Side-chain substitutions in a minibinder against a YodL-like protein

A phenylalanine on a helix of the YodL-like protein from Bacillales lies at the centre of this site, with several side chains of an 82-residue minibinder gathered around its ring. Binding has not been measured here, and every structure and outcome comes from a prediction.

Target sequence: MLKELTLPMLKQKDYDVTIFQTPEFRQKKGYKQVYRLPIKGASHEECLDHAFRSFNVPDRMPADFSGRFLSTGDIVFIDEGRRGQFYYQLKPGGWAQVNRVHIR

Starting binder: MTAEEKFKLALKLVEEGTPESLEKAMKIMLKLLDELGDPKGWFDIKIVYNDFNYGVDLEEVRKHLEKAVKRSYKEWLKENNQ

Computed backbone of the complex, before any changes:
């Protein structure tokens, strides 16, 4: 598998991703962690695209995932450790970075 | 039907604005954008379709669907030199 390690592949990494959803669609409070997984990407934008696809295509969803399709109002958390913690909320038209207080 | 005819049909269905016409437009667009290999366009429509299925106000759905279809159609026209 050494030939899979090219310069583009060396720039991709596994992001530590956590999905937060409220019990009911578009609640403003009461977010719960519903799944955590590594997602590959070369940027947060690519990581979020992969997350959306993985949680909106039934064949790709983890077998033990019991949440809604990743939808408006839901939050994807990307934990980069010392490099920072980043929360993205899905809105019509795309992802918006939000403050961690949104998951309360 | 050609890709352009499908874009135009979807926009007509959005203009009609009934629940049935909006869902038909979304199904046409999800299939079309997958066939065209446009994942960004597909995401835009799927977001709206989830909202529709979860009971979002129909006019909000129609407005966002119209925007998403128009954006994908404009991008398609650019790539096809039109």
């Amino acid at each position: 598998m050494l030939k899979e390690l090219t310069l583009p592949m060396l720039k991709q990494k596994d992001y530590d991703v956590t999905i937060f959803q409220t019990p009911e669609f578009r609640q403003k409070k009461g977010y719960k962690q519903v799944y955590r997984l590594p997602i590959k990407g070369a940027s947060h934008e690519e990581c979020l695209d992969h997350a959306f696809r993985s949680f909106n295509v039934p064949d790709r969803m983890p077998a033990d995932f019991s949440g809604r399709f990743l939808s408006t109002g839901d939050i994807v958390f990307i934990d980069e450790g010392r490099r920072g913690q980043f929360y993205y909320q899905l809105k019509p038209g795309g992802w918006a970075q939000v403050n961690r207080v949104h998951i309360r | 039907m050609t890709a352009e005819e499908k874009f135009k049909l979807a926009l007509k269905l959005v203009e009609e604005g009934t629940p049935e016409s909006l869902e038909k437009a979304m199904k046409i667009m999800l299939k079309l954008l997958d066939e065209l290999g446009d994942p960004k366009g597909w995401f835009d429509i799927k977001i709206v379709y989830n909202d529709f299925n979860y009971g979002v106000d129909l006019e909000e759905v129609r407005k966002h669907l119209e925007k998403a279809v128009k954006r994908s159609y404009k991008e398609w026209l650019k790539e096809n030199n039109q």

The binder's third helix covers that ring, target Phe52, and runs on toward the target loops carrying Phe25 and Arg68 to Thr72. The binder's next loop and fourth helix add contacts at the edge. Each step modifies the best design so far, the incumbent, and is compared with it.

Step 1 is D51V/Y54Q/V56L. Binder Asp51 pairs with target Arg26 and hydrogen-bonds to Thr72, while binder Tyr54 lies against target Phe25, Arg68 and Ser71 and bonds to the Phe69 backbone. Binder Val56 also touches Phe25. The modelled interface deteriorates sharply, leaving no reliable placement. Losing polar anchors together with an aromatic ring is a plausible cause.

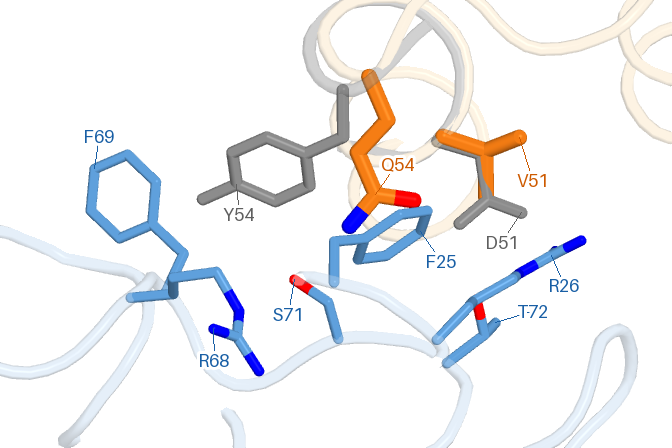
Y54Q and D51V laid onto the earlier pose near target Phe25, Arg26 and Thr72, with old side chains gray, new ones orange and target residues blue. The close-ups each come from a single predicted structure, whose polar contacts are dashed; only those that persist from model to model count as bonds in the text.

Step 2, F43Y/I47M/D51Y, changes Asp51 along with binder Phe43, which rests on target Asp49, Phe52 and Arg53, and binder Ile47, which meets target Phe52 and Leu90. It scores far below the incumbent. Tyr43 keeps only Phe52, Met47 extends to target Ser71 and Thr72, and Tyr51 gains Phe25 but lacks the Arg26 salt bridge. The larger side chains may crowd the helix.

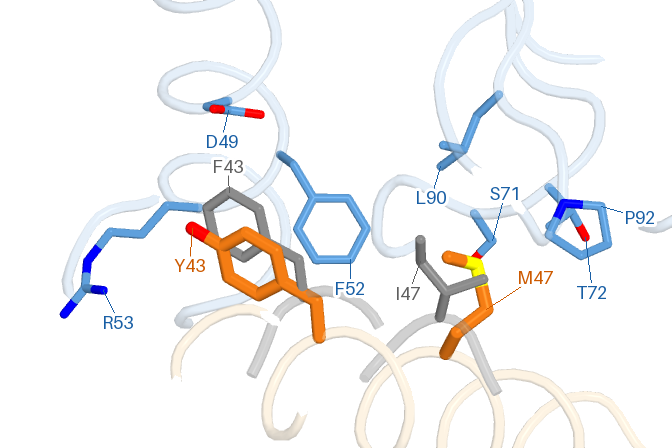
I47M and F43Y beside target Asp49, Phe52 and Leu90.

In step 3, N50V/Y54V replaces Tyr54 and binder Asn50, which hydrogen-bonds to target Asn56, Ser71 and the Leu70 backbone. Computed binding falls steeply, and the binder's position becomes uncertain. Valine's side chain cannot supply either residue's hydrogen bonds, which probably contributes.

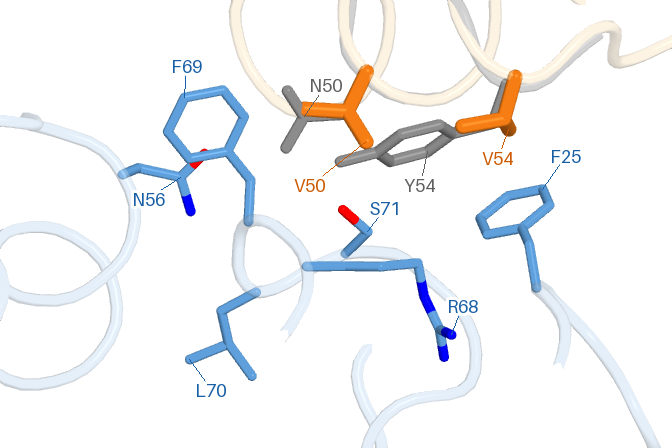
N50V and Y54V laid onto the earlier pose near target Phe25, Asn56 and Ser71.

Step 4, F43G/Y54F, removes the binder ring beside target Phe52 and the hydroxyl of Tyr54, the partner of the target Phe69 backbone. The variant scores far lower and finds no convincing pose. Lost packing, a helix loosened by glycine or the missing hydrogen bond could each be responsible.

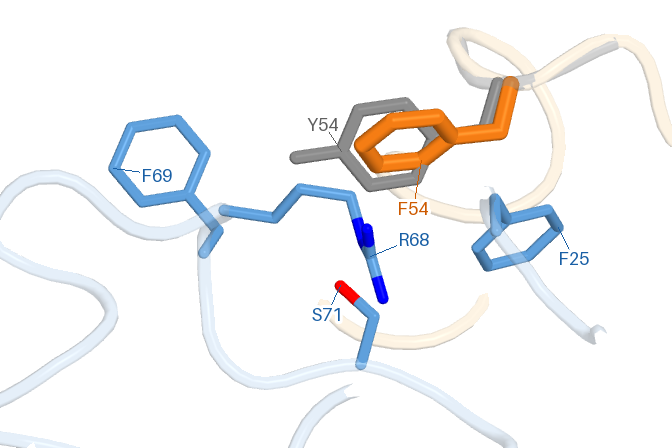
Y54F laid onto the earlier pose near target Phe25, Arg68 and Phe69.

Step 5 is I47G alone, deleting the binder side chain that touches target Phe52 and Leu90. The modelled interface deteriorates badly, with no dependable docking. Glycine presumably leaves this hydrophobic patch uncovered, and it also favors helices poorly.

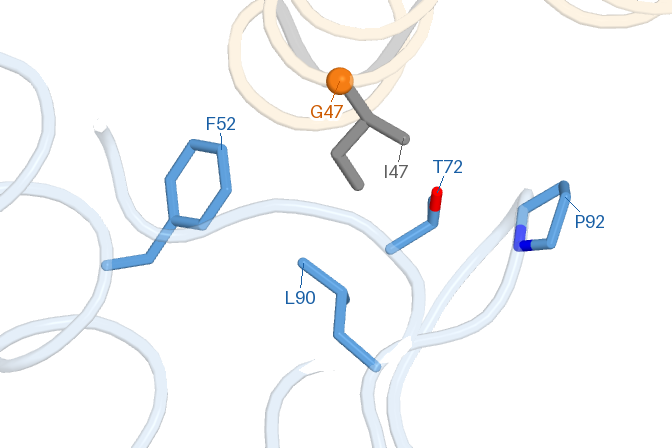
I47G beside target Phe52, Leu90 and Pro92.

Step 6, I47V, shortens that same side chain by one carbon. Computed binding goes up, and this variant becomes the incumbent. Val47 still meets target Phe52 and Leu90, while binder Trp42 gains target Arg53 and Asn56. A smaller hydrophobic group may let the helix settle better while keeping the patch covered.

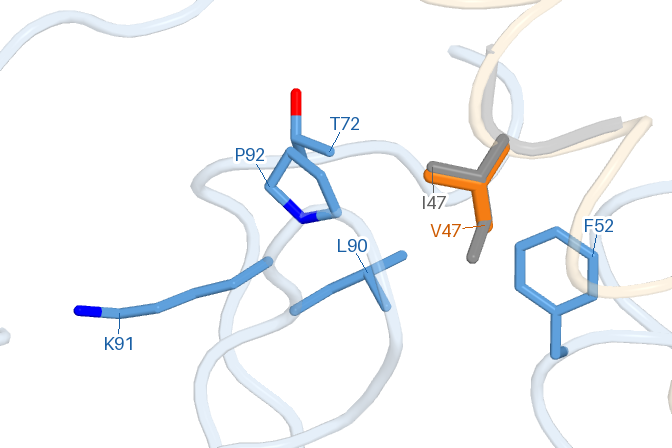
I47V beside target Phe52, Leu90 and Pro92.

With Val47 in place, step 7 tries K46Y. Binder Lys46 lies along target Phe52 and Asn56, hydrogen-bonding to the latter. The result scores far below the incumbent and cannot be placed with confidence. A rigid ring probably fits poorly where a flexible chain reached Asn56.

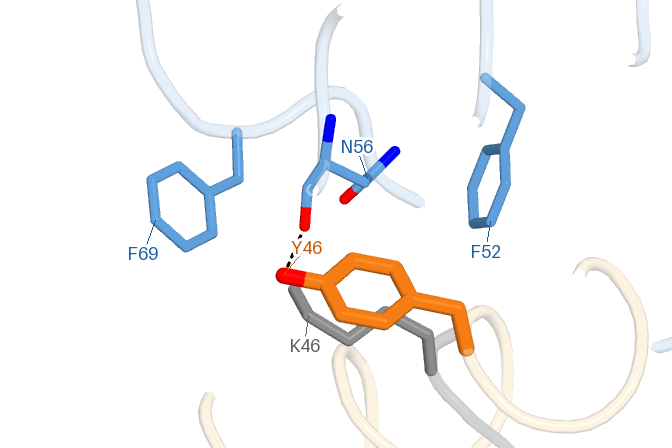
K46Y beside target Phe52, Asn56 and Phe69.

Step 8, K46V/Y54L/H64V, alters the binder's lysine at target Asn56, its tyrosine at target Phe25 and its histidine at target Pro92. Predicted binding drops heavily, and no clear arrangement emerges. The aliphatic replacements cannot make the former hydrogen bonds, though the blame cannot be apportioned.

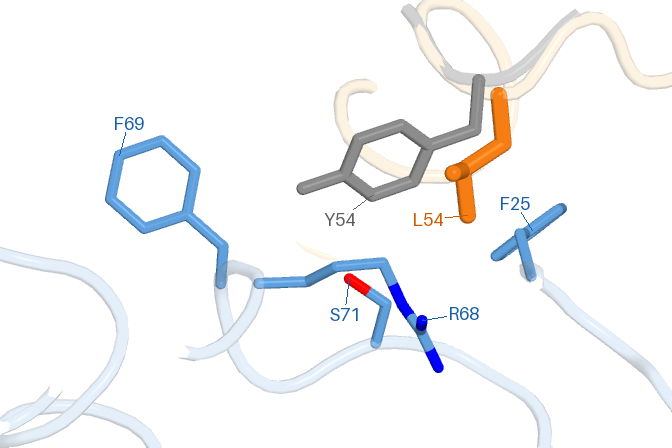
Y54L laid onto the earlier pose near target Phe25, Arg68 and Phe69.

Step 9, K46R/R71I, changes Lys46 and binder Arg71, which only grazes target Gly93. The modelled interface deteriorates greatly. Yet Arg46 preserves the lysine's contacts, Ile71 makes no lasting contact, and binder Asn50 still touches target Ser71, although their hydrogen bond is gone. These modest changes do not explain so large a loss.

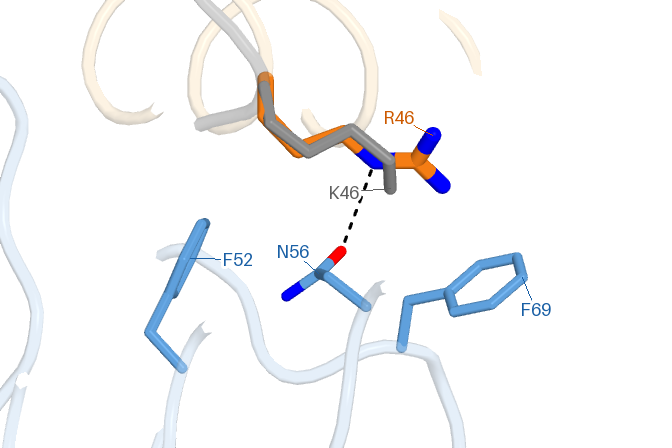
K46R beside target Phe52, Asn56 and Phe69.

Step 10 is W42Q, replacing the binder indole spread across target Phe52, Arg53, Asn56 and Val57. Computed binding goes down sharply. Gln42 has no steady partner, binder Lys46 lets go of Asn56, and binder Asn50 loses its bond to target Ser71. New contacts at target Gly93 and Arg26 do not compensate, suggesting that the indole also positions its polar neighbors.

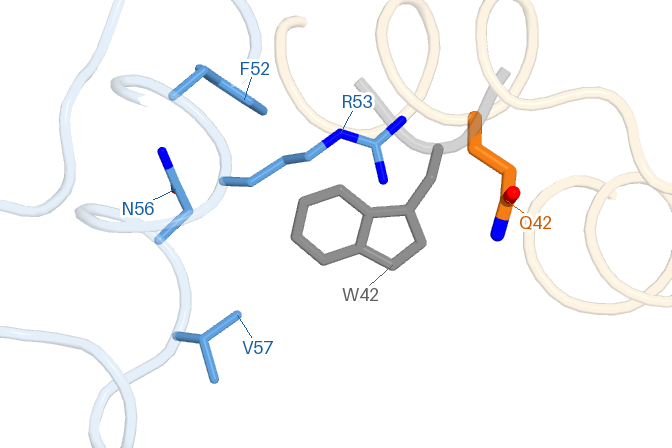
W42Q beside target Phe52, Arg53, Asn56 and Val57.

Step 11, W42A/K46E/N50E, changes the binder residues that converge on target Asn56. This scores far lower, without a trustworthy pose. Removing the indole may suffice, and glutamates are also poor substitutes for hydrogen-bond donors.

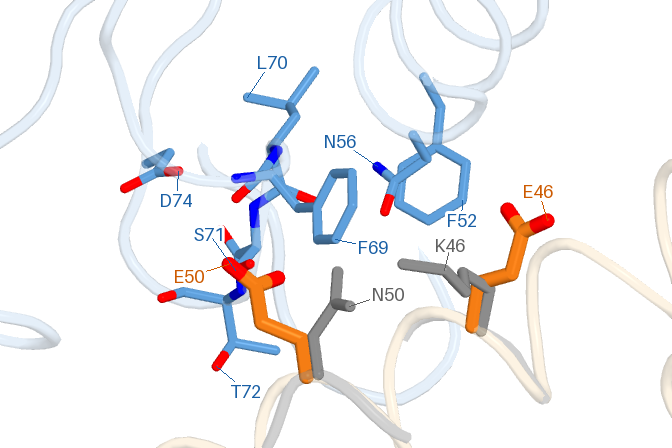
N50E and K46E laid onto the earlier pose near target Asn56, Ser71 and Asp74.

Step 12, W42D/Y54S/V56I, alters both ends of the binding face, the tryptophan over target Phe52 and the tyrosine and valine against target Phe25. The modelled interface deteriorates severely, and the docking is unresolved. Small polar groups probably cannot replace those broad aromatic surfaces.

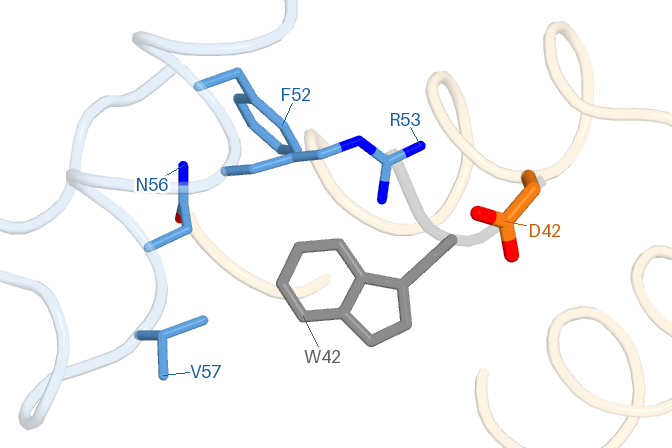
W42D beside target Phe52, Arg53, Asn56 and Val57.

Step 13, N50L, isolates the binder amide that bonds to target Asn56, Leu70 and Ser71. Predicted binding plunges, with no well-defined complex. Leucine is similar in size but nonpolar, so the hydrogen bonds appear to be what matters.

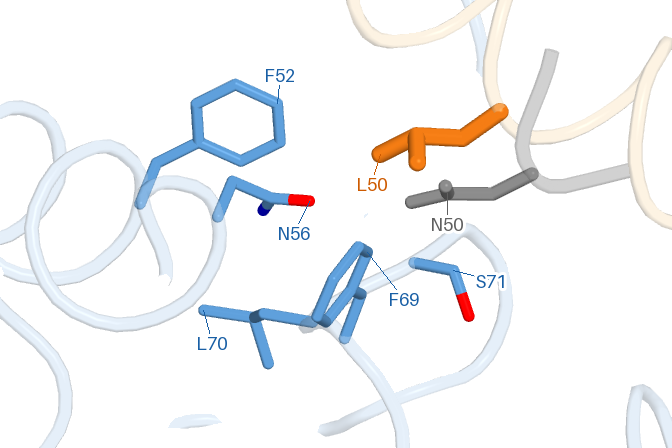
N50L beside target Asn56, Leu70 and Ser71.

Step 14 is E35S/F43R/V48T. In the incumbent, binder Phe43 sits against target Phe52, Leu90, Gly94 and Trp95, while binder Glu35 and Val48 have no regular target partner. The modelled interface improves, and all three substitutions are carried forward. Arg43 forms a salt bridge with target Asp49 and retains Phe52 and Trp95. Binder Asp44 gains target Gly93 and binder Val47 gains target Ser71 and Thr72, although Tyr54 loses Ser71 and its backbone hydrogen bond. The new charge pair is an attractive explanation, but it is not tested alone.

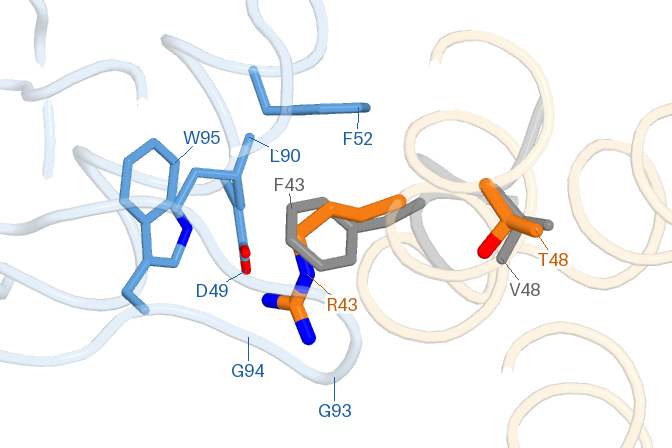
F43R and V48T with target Asp49, Phe52 and Trp95.

Step 15, W42Y/R43M/D44Q, replaces the binder's indole over target Phe52, its arginine paired with target Asp49 and its aspartate at target Gly93. The variant scores far below the incumbent. Tyr42 makes no consistent contact, Met43 keeps only Phe52, and Gln44 just brushes target Pro92 and Gly93. Losing both indole packing and the salt bridge is the likely cost.

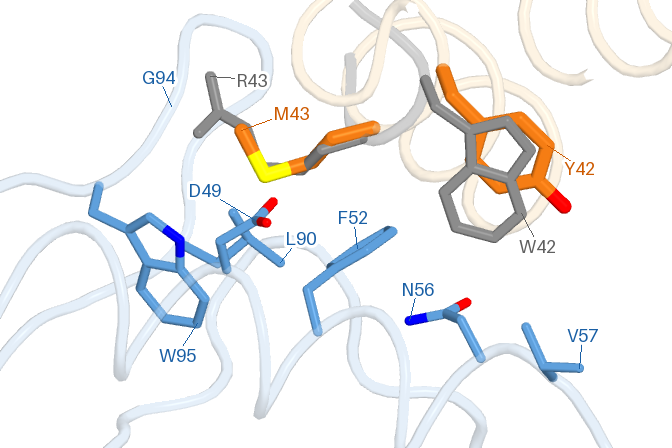
R43M and W42Y beside target Asp49, Phe52 and Val57.

Step 16, P39V/T48V, changes binder Pro39, which skims target Asp49, and returns the noncontacting Thr48 to valine. Computed binding rises, making this the incumbent. Val39 now rests against Asp49, while Val47 gives up target Ser71 and Thr72. Better packing or a more accommodating backbone at position 39 could help, as could the restored Val48.

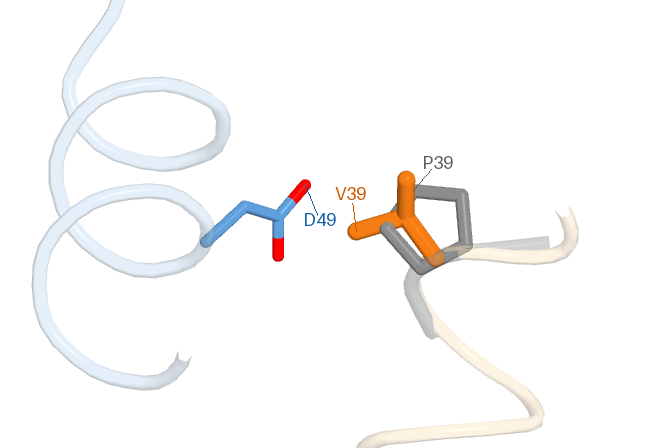
P39V beside target Asp49.

The best design overall is that of step 16, which carries E35S/P39V/F43R/I47V and scores far above the start, with a confidently predicted interface.

Final binder: MTAEEKFKLALKLVEEGTPESLEKAMKIMLKLLDSLGDVKGWRDIKVVYNDFNYGVDLEEVRKHLEKAVKRSYKEWLKENNQ

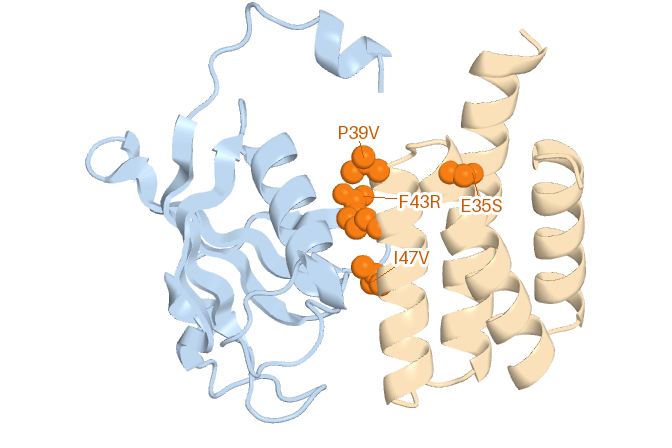
The final complex, with the target pale blue, the binder pale orange and side chains that differ from the start as orange spheres.

The predictions favor a helix that surrounds target Phe52 with tryptophan at binder position 42, lysine at 46 and a compact hydrophobic residue at 47, where valine outscores isoleucine. Binder Asn50 supplies hydrogen bonds to target Asn56, Leu70 and Ser71. These positions have the clearest support, since each is tested alone.

Charge pairing also appears welcome. In the final model, binder Arg43 pairs with target Asp49, binder Lys40 with target Glu45 and Asp49, and binder Asp34 with target Arg53, while binder Val39 adds packing nearby. At the other end, binder Asp51 bonds to target Thr72, and binder Tyr54 and Val56 cover target Phe25, though these three are only ever changed in combinations. The predictions argue against giving up the indole at 42, putting tyrosine at 46, emptying position 47 or making position 50 nonpolar.